A leucine on one of the target's beta strands offered a greasy foothold at a site otherwise rich in serine, asparagine and tyrosine. The target was a DUF3862 domain-containing protein from Eubacteriaceae, and the binder was a nanobody of 122 residues. All structures and binding effects described here came from computer models, and none is an experimental result.

Target sequence: MTKAQYDKITNGMTYDQVKQIIGSDGSKLSESTYKDAQGNTVNVQIFYWQGNGSSDSNANITFQGNTVASKSSYGLK

Starting nanobody: EVQLQASGGGFVQPGGSLRLSCAASGATLSNGLIGWFRQAPGKEREFVSAIVWDDEDIHYYADSVKGRFTISRDNSKNTVYLQMNSLRAEDTATYYCAWARISGNFFAFRYWGQGTQVTVSS

The two are predicted to dock like this:
Amino acid sequence: MTKAQYDKITNGMTYDQVKQIIGSDGSKLSESTYKDAQGNTVNVQIFYWQGNGSSDSNANITFQGNTVASKSSYGLK
Amino acid sequence: EVQLQASGGGFVQPGGSLRLSCAASGATLSNGLIGWFRQAPGKEREFVSAIVWDDEDIHYYADSVKGRFTISRDNSKNTVYLQMNSLRAEDTATYYCAWARISGNFFAFRYWGQGTQVTVSS
């Protein structure tokens, strides 16, 4: 993942939209569920991607309700 | 500043076992997530397993290793272990350990150890 690709990822995007921007699948790090205030089950997933900087560069993206809720990164170029 | 040293790789037959160690030094591991990653030649580095240092009951496994690999820690030695059982040829890779500071719901793996080679071949 490049910094330019990372910067295009915004809240509300689906996993498939994110995958299309990056051009590859992430490694699933975590998956869990919770109940919202209306009793709906909400899925939470975290995926990891290797960055394009040094071998240490990386990013992760959290999906909530099948859409991007947050992201973080290190060392992207 | 966290410094990590991965060790314990080697040659093993399919179905065999190895235990990898990730020894940490320098700064404290508190508020951190310690992860194992692997990279085979020509492939991207992929997640294997992780453990929250402050709460070893919080741990994660990639689907491909679930039920075969076990992550654990030894607080007295500042060391995280990856017990690898029922090894397969597709587990052949260079294995790396990394540390991420946890800040709320955000983390990124900033500190990485040198890799240790695991080769599964008959």

Residues are numbered sequentially along each chain, without an antibody numbering scheme. Every replacement was made in the binder, on the best sequence so far, called the working design.

At the start, the binder's CDR3 loop lay along the target's strands. Its F107 rested against the target's L29, I46 and N60, while the backbone of F107 and F109 hydrogen-bonded to the target's N58, N60 and S72. The framework also took part: the binder's F47 and Y60 met the target's L29, F37 met Y48, and R45 and W112 reached the target loop holding S55 and D56.

The first design, containing F107N and R110F, was predicted to bind far more loosely than the starting sequence. F107 had covered the target's L29 and I46, and R110 had leaned on the target's Y74, but the variant could not be placed reliably on the target. Trading a phenyl ring for a small amide plausibly cost hydrophobic contact, though the paired replacements could not be judged separately.

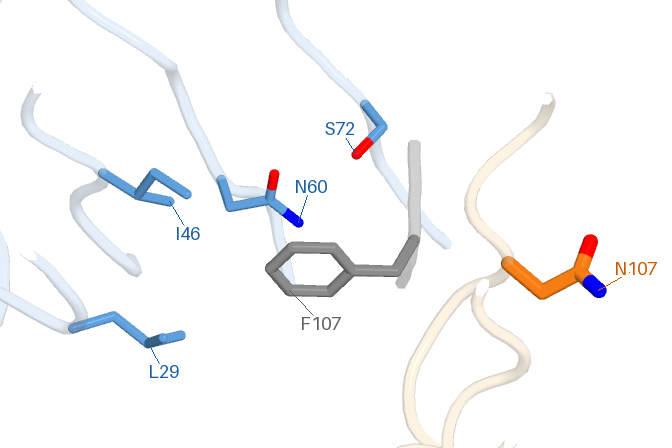
F107N laid onto the earlier pose near the target's L29, I46, N60 and S72, with the old side chain gray, the new one orange and target residues blue. The close-ups each come from a single predicted structure, whose polar contacts are dashed; some don't hold up in repeat predictions, and the text doesn't count them.

Predicted affinity after A108T stood above that of the starting sequence. In CDR3, alanine had touched only the target's S73. Threonine kept that contact, reached Y74 and hydrogen-bonded to S72, so its small hydroxyl-bearing side chain seemed to suit this serine-rich strand. A salt bridge also appeared between the binder's D63 and the target's K28, and may have contributed. This became the working design.

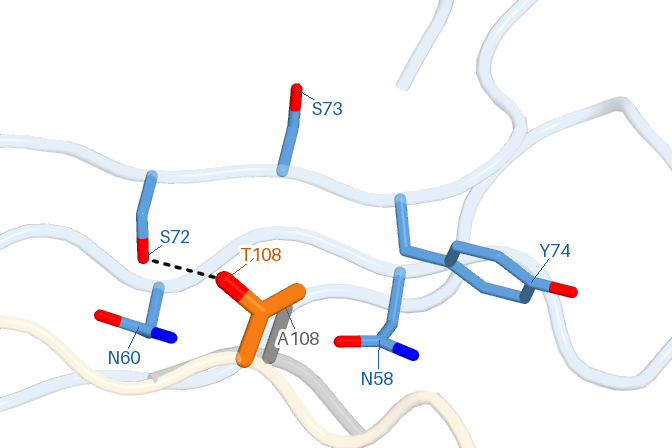
A108T beside the target's N58, N60, S72, S73 and Y74.

Next came R110W, and modelled binding worsened greatly. Arginine had lain against the target's Y74, whereas tryptophan left the complex without a dependable pose. A flexible, positively charged side chain can settle against a tyrosine ring in ways that a rigid, neutral indole may not. Arginine stayed.

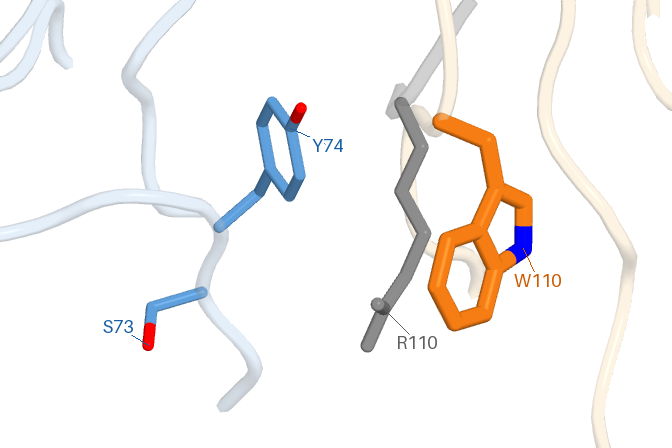
R110W laid onto the earlier pose, with the target's S73 and Y74.

The F106N variant looked like neither a better nor a worse binder than the working design in the predictions. Phenylalanine had pressed on the target's S70, and asparagine hydrogen-bonded to the same serine. One modest interaction apparently substituted for another, suggesting that this CDR3 position did not need an aromatic ring. The replacement was not kept.

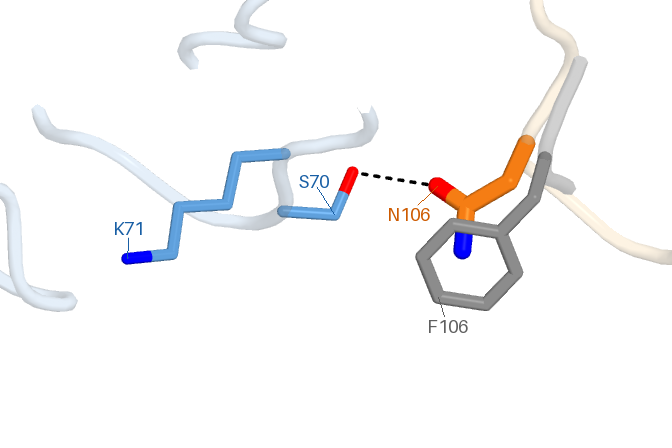
F106N near the target's S70 and K71.

The sequence containing F109H was expected to bind much more loosely. F109 had held the target's N58 through a backbone hydrogen bond, which histidine could in principle also make, yet no trustworthy complex emerged. The side chain evidently mattered too, perhaps because a small polar ring was a poor neighbor for the target's L29 and Y48. It was set aside.

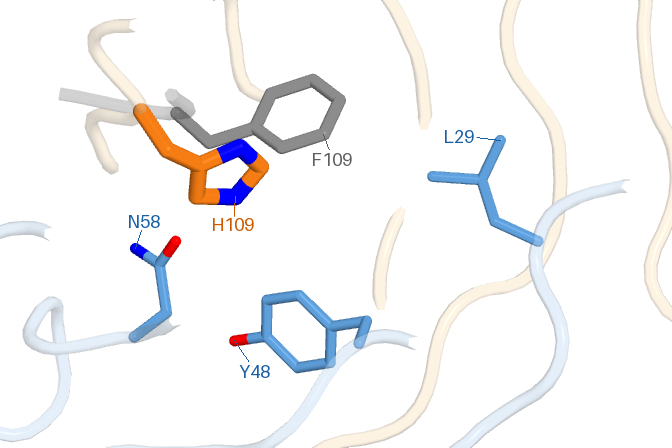
F109H laid onto the earlier pose, with the target's L29, Y48 and N58.

After F109W, computed affinity stood above that of the working design. Tryptophan preserved the backbone bond to the target's N58 and added packing against L29 and Y48. The larger ring system probably reached hydrophobic surface that phenylalanine had left unused. W109 joined T108 in the working design.

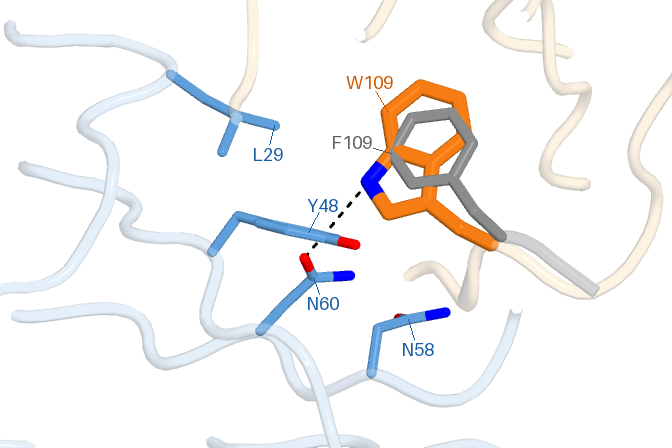
F109W among the target's L29, Y48, N58 and N60.

R110F was then tried alone, and predicted binding worsened. Phenylalanine lay against the target's Y74 as arginine had. The binder's F106 gained contact with the target's S72, while T108 lost touch with Y74. Offering the tyrosine an aromatic partner apparently did not make up for losing arginine's charge or flexibility, and R110 was retained.

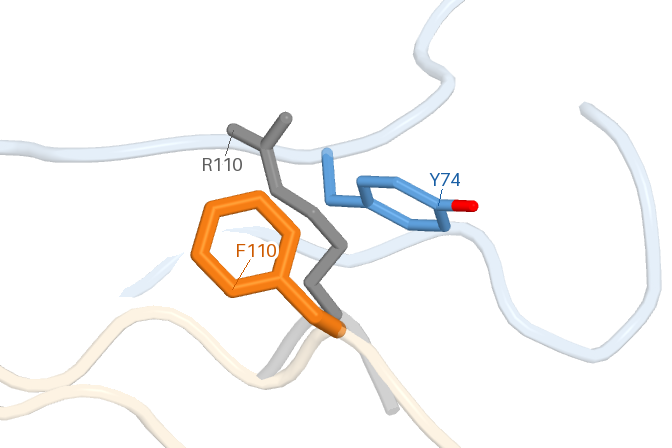
R110F beside the target's Y74.

The R110E variant was modelled as a far worse binder than the working design. In place of arginine's contact with the target's Y74, there was no credible bound arrangement. Glutamate reversed the charge, and the electron-rich face of an aromatic ring generally favors a cation over an anion, which may explain the loss. It too was discarded.

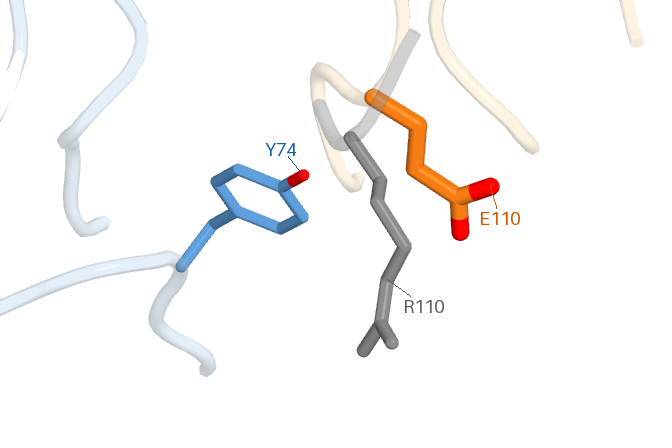
R110E with the target's Y74.

The design containing N105V and W109Y bound more loosely in the model. The binder's N105 had only grazed the target's S70, and valine made no lasting contact. Tyrosine kept the backbone bond to the target's N58 but gave up tryptophan's packing on L29 and Y48, although the binder's F37 now touched L29. The smaller ring was a plausible cause, but valine's share could not be separated. Neither replacement was kept.

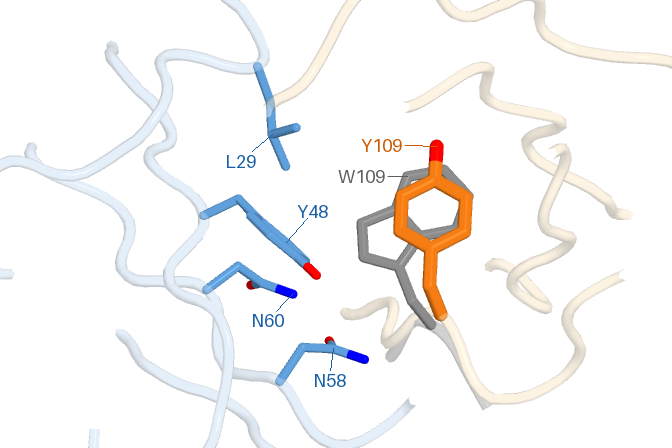
W109Y near the target's L29, Y48, N58 and N60.

Expected affinity after T108K fell far below that of the working design. Threonine had nestled against the target's S73 and Y74, while the lysine variant found no convincing pose. A long, charged side chain was probably hard to accommodate so close to the strand. Threonine remained.

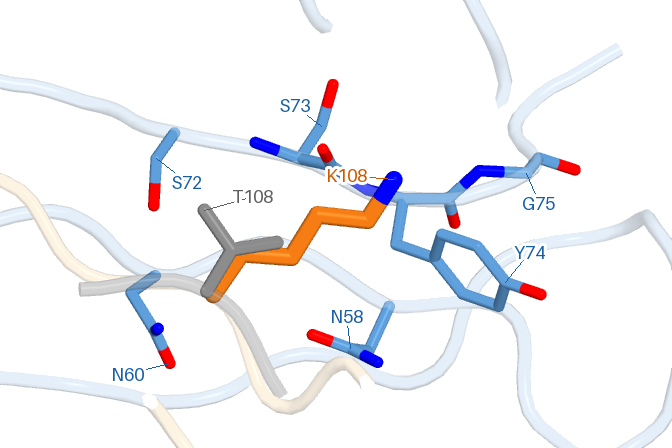
T108K laid onto the earlier pose, with the target's N58, N60, S72, S73, Y74 and G75.

With F107H, computed binding worsened. Histidine maintained the backbone hydrogen bonds to the target's N60 and S72 but lost phenylalanine's packing on L29, I46 and N60, and the binder's T108 parted from the target's Y74. An aromatic ring alone seemed insufficient when it was smaller and more polar. The working design kept F107.

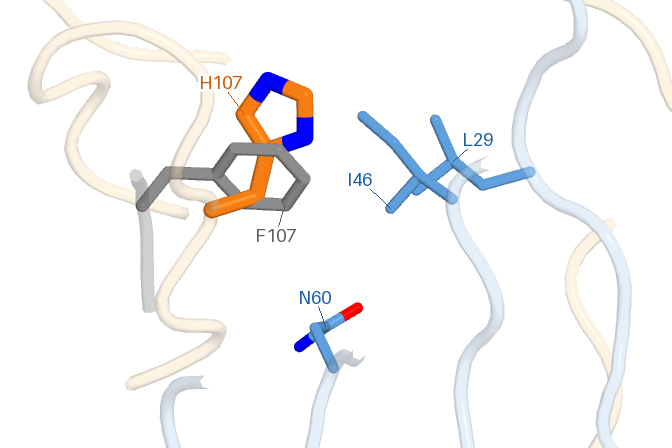
F107H near the target's L29, I46 and N60.

In the predictions, the R110S variant looked like a worse binder than the working design. Serine still touched the target's Y74, so the pattern of contacts did not explain the decline. Arginine's greater reach or its positive charge may have supplied something that mere contact did not, and it was kept.

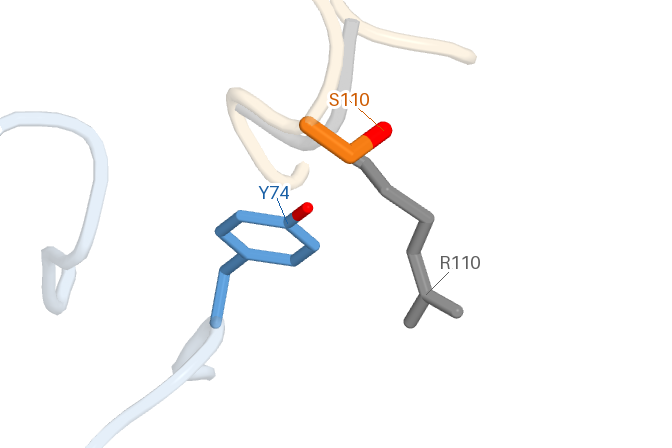
R110S beside the target's Y74.

The sequence containing F107L was predicted to bind more loosely. Leucine held the backbone bonds to the target's N60 and S72 but lost the packing on L29, I46 and N60. Nearby, the binder's N105 gained a backbone bond to the target's S70 and F106 touched S72, while T108 lost Y74. Being hydrophobic was apparently not enough without phenylalanine's length and flat face, so leucine was not adopted.

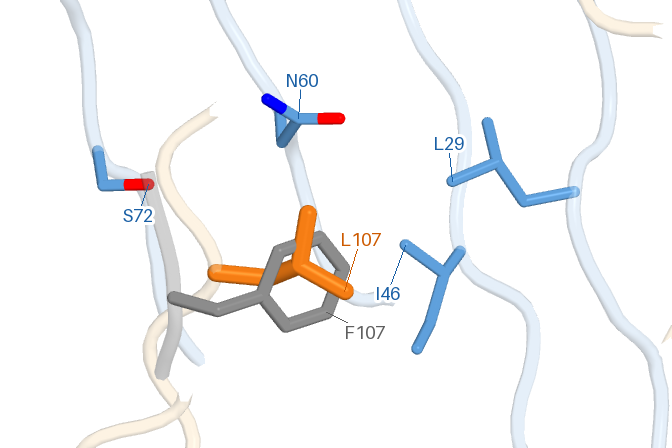
F107L with the target's L29, I46, N60 and S72.

After D57G and F106L together, modelled affinity stood above that of the working design. The binder's position 57, in CDR2, made no stable target contact with either residue. F106 had by now lost steady contact as well, whereas leucine settled against the target's N60, S70, K71 and S72, and the binder's N105 gained a backbone bond to the target's T62.

There were costs: the binder's F107 lost its backbone bond to the target's S72, T108 left Y74, and W109 left Y48. A compact branched side chain at 106 may have seated the loop better overall, but an indirect effect of the glycine could not be excluded. Both replacements were carried forward.

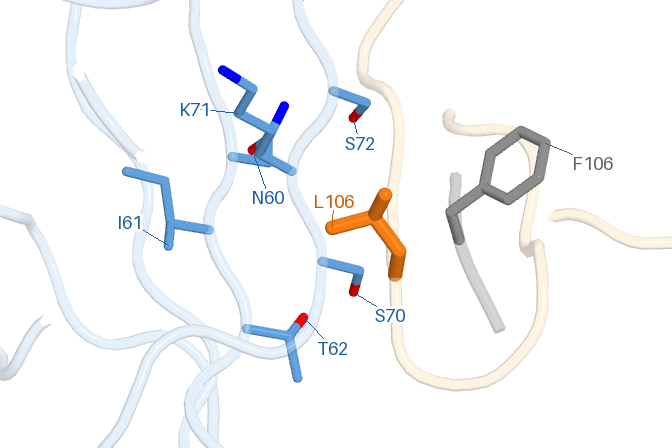
F106L among the target's N60, I61, T62, S70, K71 and S72.

The next design carried F107E, and predicted binding worsened sharply. Glutamate retained the backbone bond to the target's N60 but abandoned L29 and I46. The binder shifted, its N105 losing the bond to the target's T62 and its L106 losing S70 and K71. A carboxylate facing hydrophobic side chains probably unsettled the neighboring stretch of loop. Phenylalanine stayed.

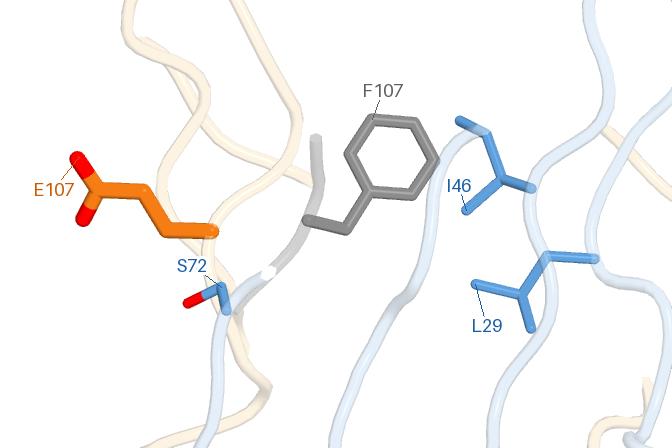
F107E near the target's L29, I46 and S72.

The R110Y variant was computed to be a much worse binder than the working design. Arginine had still rested on the target's Y74, but with tyrosine the model could not settle on a bound position. As with tryptophan and phenylalanine, a neutral ring seemed a poor substitute, although the contacts did not explain why the penalties differed in size. R110 was left in place.

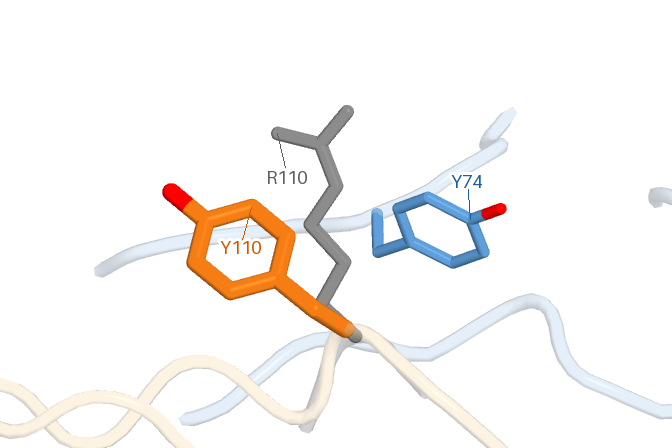
R110Y laid onto the earlier pose, with the target's Y74.

The sequence containing T108I was expected to bind more loosely. Threonine had both packed against and hydrogen-bonded to the target's S72, while isoleucine only brushed S72 and S73. The binder's F107 exchanged its backbone bond to the target's N60 for one to S72, and N105 gained a bond to S70. Since both side chains are beta-branched, the missing hydroxyl or the extra bulk was the likely cause. Threonine was retained.

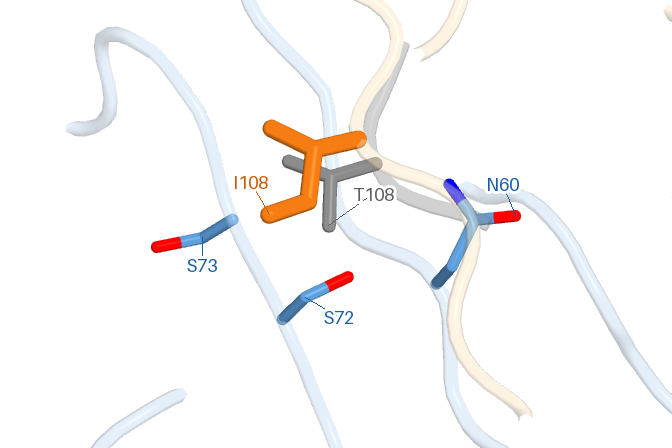
T108I beside the target's N60, S72 and S73.

Predicted affinity after V52E stood above that of the working design. Neither valine nor glutamate at this CDR2 position made steady contact with the target, so the interface offered no direct explanation. An effect on loop conformation or overall charge was possible but unproven. E52 entered the working design.

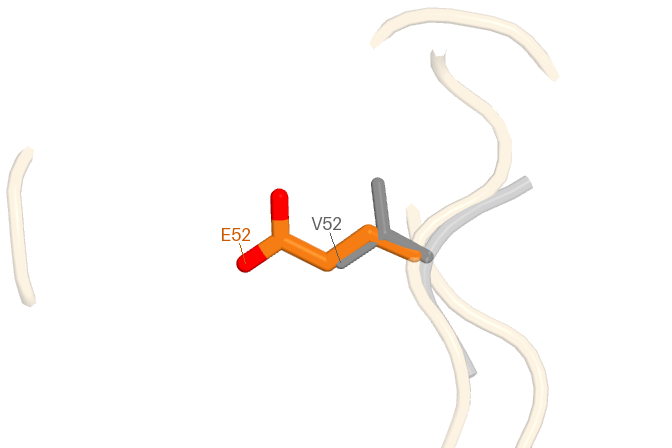
V52E, with no target residue close enough to be drawn.

For T108H, modelled binding worsened greatly. Histidine lost threonine's hydrogen bond and snug contact with the target's S72, and only skimmed N60 and S72. The binder's W109 regained the target's Y48, but its R45 lost a salt bridge to the target's D56. Although histidine can hydrogen-bond, its ring was probably too bulky to do so here. It was not kept.

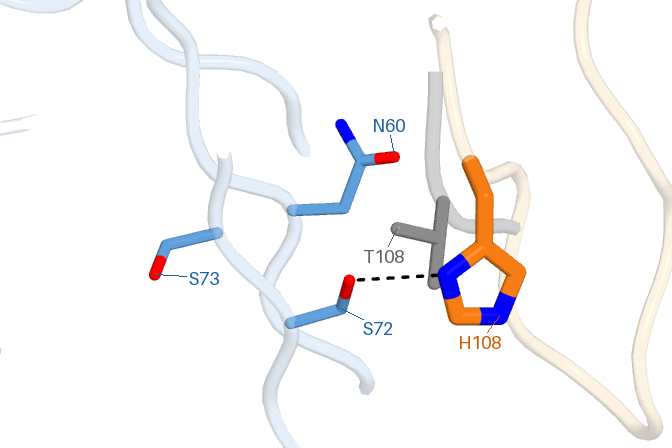
T108H near the target's N60, S72 and S73.

The best design overall therefore carried V52E, D57G, F106L, A108T and F109W. It was predicted to bind far better than the starting nanobody, and its interface was modelled with confidence.

Final nanobody: EVQLQASGGGFVQPGGSLRLSCAASGATLSNGLIGWFRQAPGKEREFVSAIEWDDEGIHYYADSVKGRFTISRDNSKNTVYLQMNSLRAEDTATYYCAWARISGNLFTWRYWGQGTQVTVSS

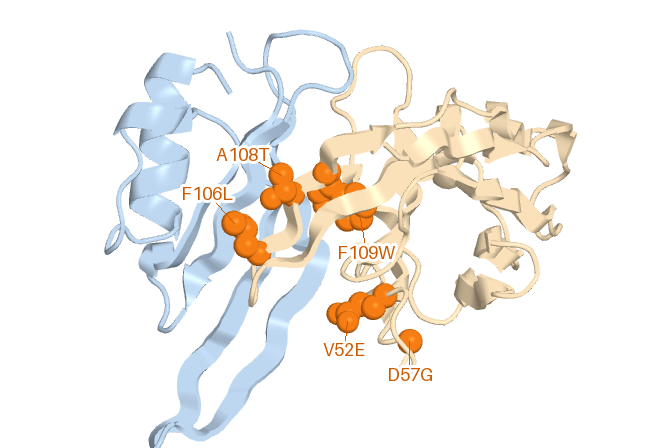
The whole final complex, with the target pale blue, the binder pale orange and the side chains that differ from the start shown as orange spheres.

For this target, the predictions favored a CDR3 that hydrogen-bonded through its backbone to the target's N58, N60 and T62 and supplied a particular side chain at each position. Large hydrophobic rings suited the patch around the target's L29, with phenylalanine at binder position 107 also covering I46 and tryptophan preferred at 109. Between them, position 108 favored a small hydroxyl-bearing residue, threonine, against the target's S72. Arginine at 110 was the best partner tried for the target's Y74. Position 106 was more tolerant, and leucine fitted well there, though its benefit was never separated from D57G. The gain from E52 remained unexplained.

The binder's framework completed the interface, with F37 and W112 on the target's Y48, F47 and Y60 along the strand from S27 to S30, and R45 at Q50, S55 and D56. These positions were never varied, so their preferences were untested. The predictions argued against smaller or polar residues at 107, histidine at 109, larger side chains at 108, and aromatic, acidic or short substitutes for arginine at 110.